Q: The target is type III effector maj: MAAIEKQYLYTPKAFSCGKVASPADKNQGSAKLFSFAKLNKLSKDTTLQCFGRYYREDVLKNPSGADHGNIRNFMEFGWDGVSFPDGLALKEK

The starting nanobody, numbered sequentially, is: QVQLVETGGGLVQPGGSLKLSCAASGSISSINFMGWYRQAPGKQRELVATMIRGIPMYSEDSVKGRFTISRDNAKNTVYLQMNSLKPEDTAVYYCNAEPRERYLADYWGQGTQVTVSS

Here is the predicted structure of the unmutated complex.
Amino acid sequence: MAAIEKQYLYTPKAFSCGKVASPADKNQGSAKLFSFAKLNKLSKDTTLQCFGRYYREDVLKNPSGADHGNIRNFMEFGWDGVSFPDGLALKEK
Amino acid sequence: QVQLVETGGGLVQPGGSLKLSCAASGSISSINFMGWYRQAPGKQRELVATMIRGIPMYSEDSVKGRFTISRDNAKNTVYLQMNSLKPEDTAVYYCNAEPRERYLADYWGQGTQVTVSS
């Protein structure tokens, strides 16, 4: 659904989550979701649930895996571990 | 104190449709967001959909293209339209309300059973 982009302007942004740093051309699905969740003050648990199968299947069922580093680091460090040095990737229109 | 009352569950054949409703009453001003979770036997409770300031958020893998959340703000009611139902959608569906104050626990309905079987 493009519902988020109907109400928000997306601009690619670098961000970090725990020990994972992502430049503005990488992991922008996570950048959008983290930006949306931060603007709307979603809890850690609700935000994790919004990752869907990537969280429930790929991460939770493979605790020793190395994929989805942003989800795995968000589980460990929470919102304190999320930083957007150049601002969030979403702005309200 | 918030009470959540779910309706609309039941037994349906594969490919069928159901529309769930959840009406909130009580201290409605304490509610920030409302949505739907589900829990199948032996599985963790998982988000299905939530309505965040007019923006529907879905669990991408479970509900993509088949379910639609909507809300009637005047009635403090959230709906989940479920189409093209599959046996894997069989679960207890719970209405959830996230409070505005982060120190408060979420509100949950009693759940409504949805069973998809031929």

A: Every structure and every gain, loss or tie in binding here is computed, not measured.

Q: The first candidate is I52V+M57L+Y103G+D106Q. In CDR2, Ile52 rests on the target's Phe36, Asn40 and Leu42, and Met57 on its Ile4, Phe36 and Cys50. CDR3's Tyr103 and Asp106 make no steady contact. Tighter or looser?

A: Much tighter, by prediction, so this becomes the parent sequence. Val52 keeps its partners and Leu57 loses Cys50. Gln106 hydrogen-bonds to the target's Ser43 and Thr46, and binder Phe33 reaches Thr46. The new bonds may help, but no mutation is isolated.

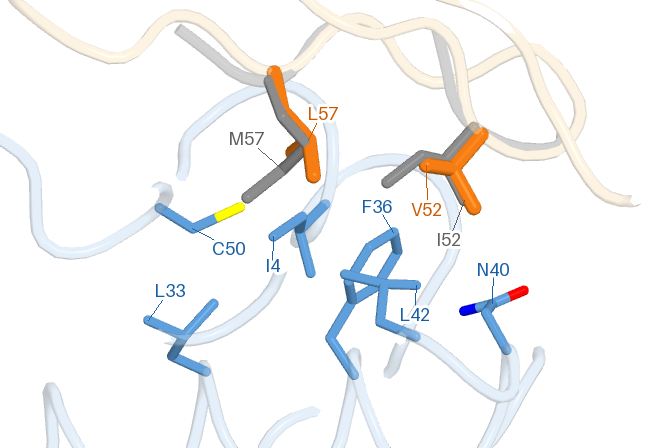
M57L and I52V beside target Ile4, Phe36, Asn40, Leu42 and Cys50, with old side chains gray, new ones orange and target residues blue. Each close-up shows one of several predicted models, with close polar atoms joined by dashes; the description keeps to bonds found in a majority of the models.

Q: What is expected of R100K+L104G, at two CDR3 residues without steady target contact?

A: Binding is likely much impaired. Neither replacement engages the target, and binder Phe33 loses Thr46, which hardly explains so large a drop.

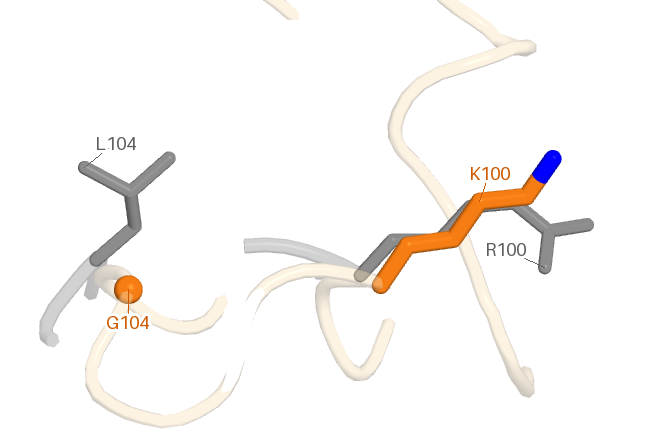
R100K and L104G, with no target residue close enough to draw.

Q: Does R100K alone raise, lower or preserve binding?

A: It preserves predicted binding, and the parent stays. Lys100 also lacks steady contact. That implicates L104G, or the pairing, in the previous drop.

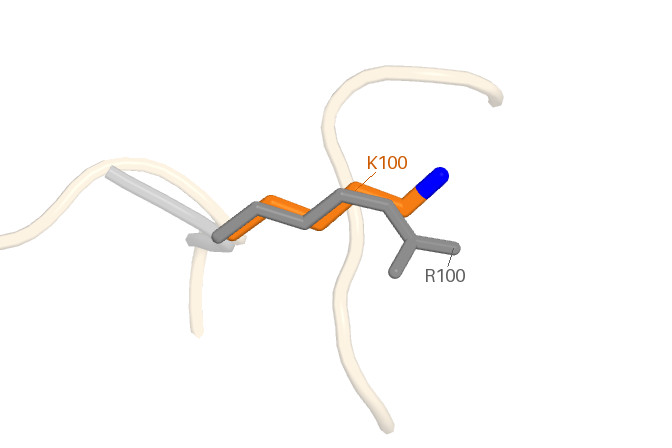
R100K, with no target residue within drawing range.

Q: How does I55V+E98G affect complex formation? CDR2's Ile55 lies against target Ala3, Ile4, Gln7, Tyr8 and Phe36; CDR3's Glu98 hydrogen-bonds to target Ser43 and Thr46.

A: It is predicted to be strongly disfavoured, with no reliable placement of the binder. Valine shortens a well-surrounded side chain and glycine removes a hydrogen-bonding one; either could be responsible.

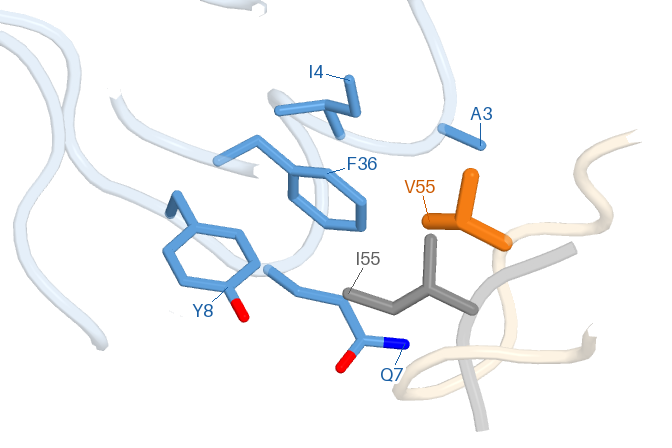
I55V beside target Ala3, Ile4, Gln7, Tyr8 and Phe36.

Q: CDR1's Phe33 sits against target Leu42 and Thr46, while binder Arg100 is unengaged. Tighter or looser after F33L+R100K?

A: Neither, really, in the prediction, so the parent stays. Leu33 only grazes target Leu42 and Lys100 remains free, suggesting the aromatic ring is dispensable.

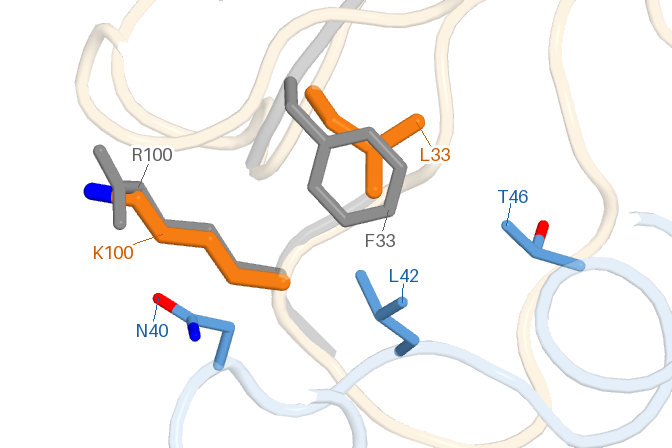
F33L and R100K, with target Asn40, Leu42 and Thr46.

Q: What is expected of F33D+R53G? Besides Phe33, it replaces CDR2's Arg53, which hydrogen-bonds to target Asn40.

A: Binding is likely far weaker, and no dependable pose emerges. A charge beside hydrophobic target Leu42 could be costly, as could losing the arginine's bonds.

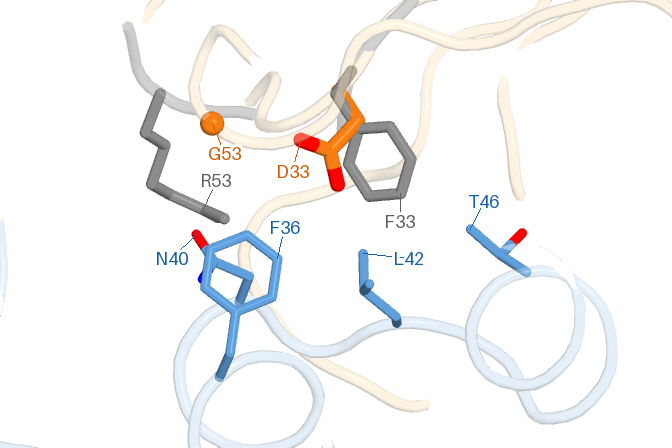
F33D and R53G, with target Phe36, Asn40, Leu42 and Thr46.

Q: In CDR2, Leu57 contacts target Ile4 and Phe36, and Ser59 brushes target Gln49 and Gly52. Does L57V+S59T raise, lower or preserve binding?

A: It lowers predicted binding sharply, leaving the pose uncertain. Valine may fall short of a hydrophobic patch that methionine and leucine reach, or threonine may crowd its neighbours.

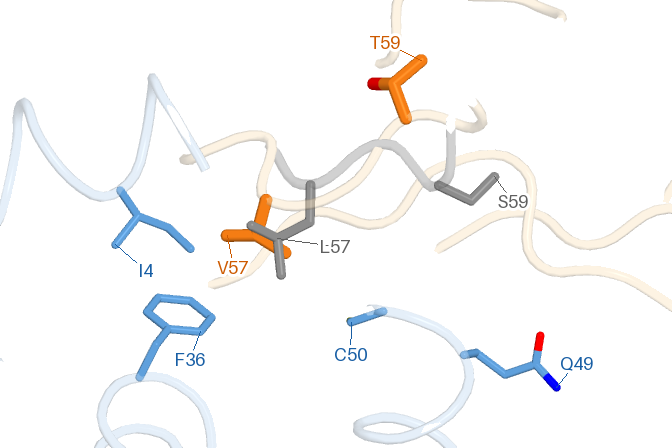
L57V and S59T, with target Ile4, Phe36, Gln49 and Cys50.

Q: Predict the effect of E98S, replacing the glutamate bonded to target Thr46 and to Ser43's backbone and side chain.

A: The complex is predicted to be strongly disfavoured, with no convincing pose. Serine is probably too short to replace a carboxylate that accepts several hydrogen bonds. Glycine's earlier result fits that reading.

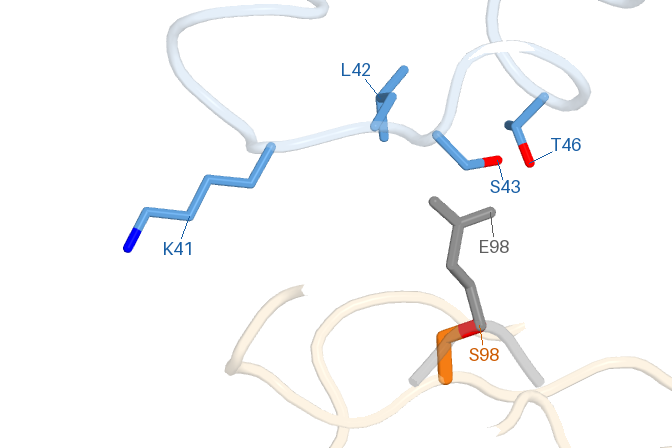
E98S beside target Lys41, Leu42, Ser43 and Thr46.

Q: Binder Gln106 also hydrogen-bonds to target Ser43 and Thr46. Tighter or looser after Q106L?

A: Far looser, as modelled, and the binder finds no trustworthy position. Leucine is similar in size but cannot bond to those hydroxyls, so the polar amide probably matters.

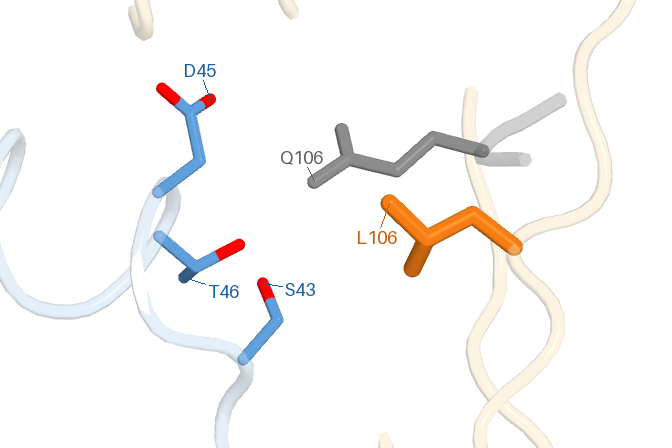
Q106L beside target Ser43, Asp45 and Thr46.

Q: CDR2's Gly54 just brushes target Gln7. What is expected of G54E?

A: Binding is likely comparable, and the parent stays. Glu54 finds no steady partner, and binder Arg53 loses one bond to target Asn40. The glutamate probably faces solvent.

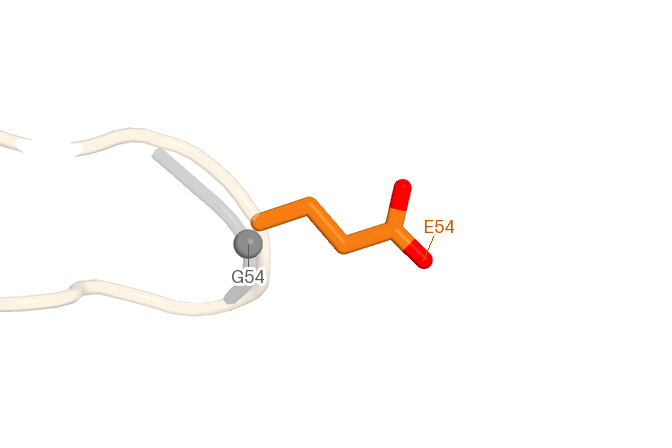
G54E, with no target residue near enough to show.

Q: Does F33L+P56L raise, lower or preserve binding? Binder Phe33 meets target Leu42 and Thr46, and CDR2's Pro56 rests on target Ala3.

A: It raises predicted binding and becomes the parent sequence. Leu33 keeps target Leu42, while Leu56 grazes Ala3 and Ile4. Binder Leu57 trades Ile4 for Cys50, and Tyr58 settles on Cys50 and Gly52, although binder Leu47 and Gln106 each lose a hydrogen bond. Removing proline may let CDR2 reseat.

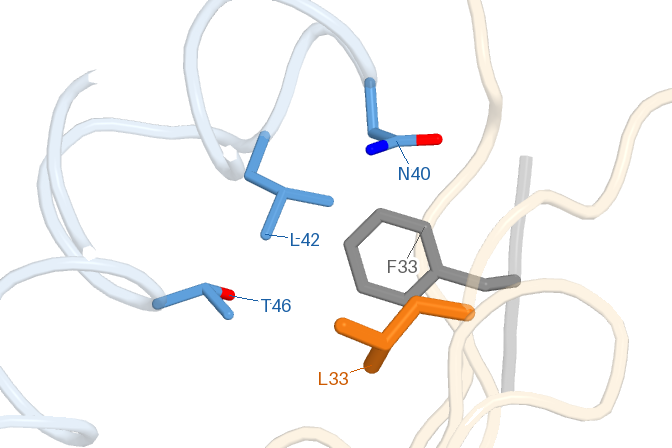
F33L beside target Asn40, Leu42 and Thr46.

Q: Binder Arg53 now only skims target Asn40 and Glu92, while Tyr58 covers target Cys50 and Gly52. How does R53K+Y58L affect complex formation?

A: It is predicted to be strongly disfavoured. Lys53 forms a salt bridge with target Glu92, but Leu58 loses Gly52. Binder Val52 loses target Leu42 to Leu57, and Ile55 loses Ile4. The disturbed packing may outweigh the bridge, though neither mutation is isolated.

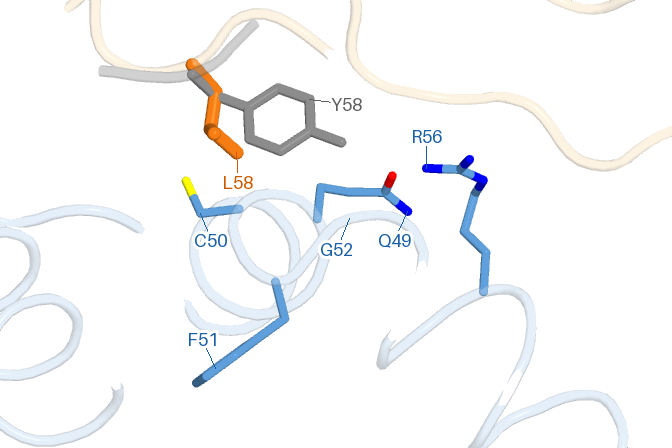
Y58L beside target Gln49, Cys50, Phe51, Gly52 and Arg56.

Q: Binder Arg100 now lies near the like-charged target Lys41. Tighter or looser after R100P?

A: Neither, by prediction, so the parent stays. Pro100 grazes Lys41, binder Arg102 meets target Leu42, and Gln106 regains its bond to Ser43. The charge at 100 seems to matter little.

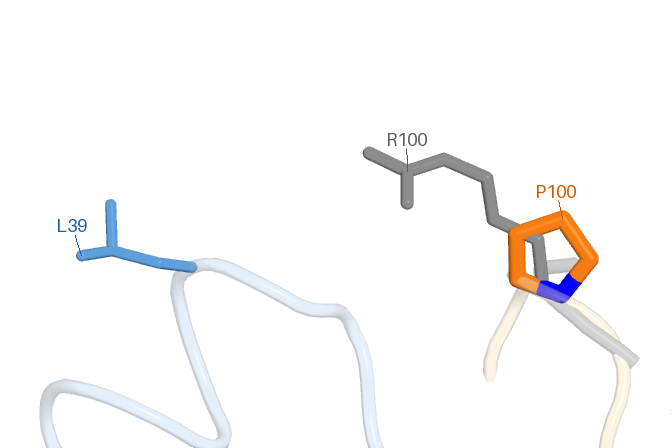
R100P beside target Leu39.

Q: What is expected of the reversion L56P, given that Leu56 only lightly touches target Ala3 and Ile4?

A: Binding is likely impaired. Pro56 rests on Ala3, and binder Asn32 and Leu47 gain hydrogen bonds. However, binder Val52 loses target Leu42, Ile55 loses Ile4, and Leu57 swaps Cys50 for Ile4. This supports crediting Leu56 for the earlier gain, probably through how its neighbours sit.

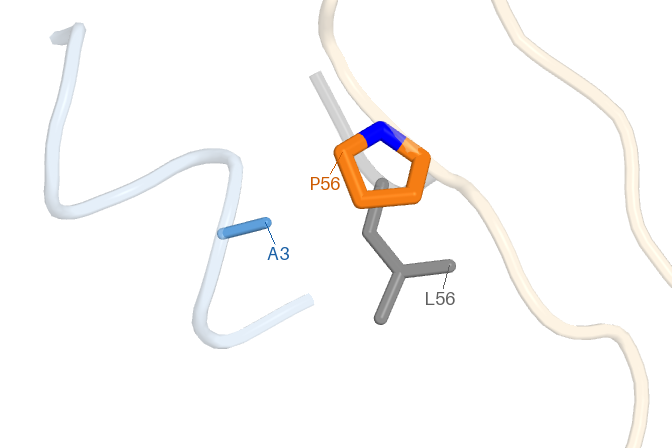
L56P beside target Ala3.

Q: Binder Gly54 has no steady contact in this parent. Does G54N raise, lower or preserve binding?

A: It raises predicted binding and is carried forward. Asn54 merely brushes target Gln7, so the contacts leave the gain unexplained.

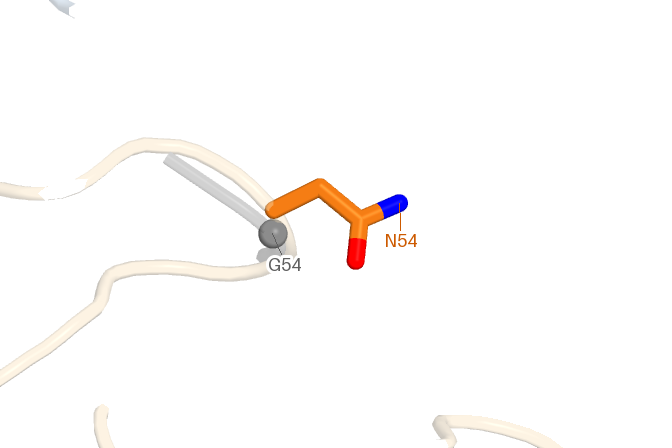
G54N, with no target residue close enough to draw.

Q: Predict R100K+L104G on this parent, where Arg100 hydrogen-bonds to target Leu39's backbone and Leu104 has no steady contact.

A: Complex formation is predicted to be essentially unaffected, and the parent stays. Lys100 and Gly104 graze target Lys41, and Gly104 also Ser43. Binder Glu60 gains a salt bridge with the target's Arg53, perhaps offsetting Ile55 losing target Tyr8 and Gln106 losing Thr46. The pair's earlier cost apparently depends on the surrounding sequence.

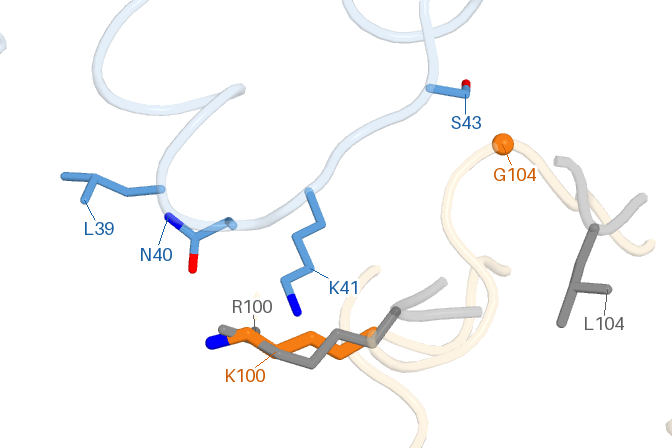
R100K and L104G, with target Leu39, Asn40, Lys41 and Ser43.

Q: Which design is best overall?

A: F33L+I52V+G54N+P56L+M57L+Y103G+D106Q, which has a confidently modelled interface and is predicted to bind far better than the start: QVQLVETGGGLVQPGGSLKLSCAASGSISSINLMGWYRQAPGKQRELVATMVRNILLYSEDSVKGRFTISRDNAKNTVYLQMNSLKPEDTAVYYCNAEPRERGLAQYWGQGTQVTVSS

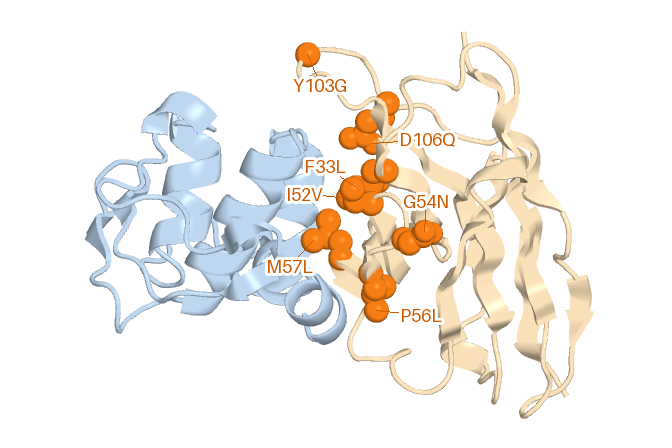
The final complex, with the target pale blue, the binder pale orange and the mutated side chains as orange spheres.

Q: What does this target want from a binder?

A: The predictions favour hydrophobic side chains over the target's Ile4, Phe36, Leu42 and Cys50, supplied by Leu33, Val52, Ile55, Leu57 and Tyr58. They also favour long polar side chains, Glu98 and Gln106, facing the target's Ser43 and Thr46. Around these, binder Arg53 bonds to target Asn40 and Arg102 lies against Lys41 and Trp79. Framework Leu47 covers target Gln49 and Cys50, while Glu46 and Glu60 pair with Arg56.

Leucine is preferred to proline at 56, and asparagine to glycine at 54, whereas 100 tolerates lysine or proline. The clearest things to avoid are shortening Glu98 and making 106 hydrophobic. Trimming residues 55, 57 or 58, replacing Arg53 and putting a charge at 33 also look risky, though each appears only alongside another mutation.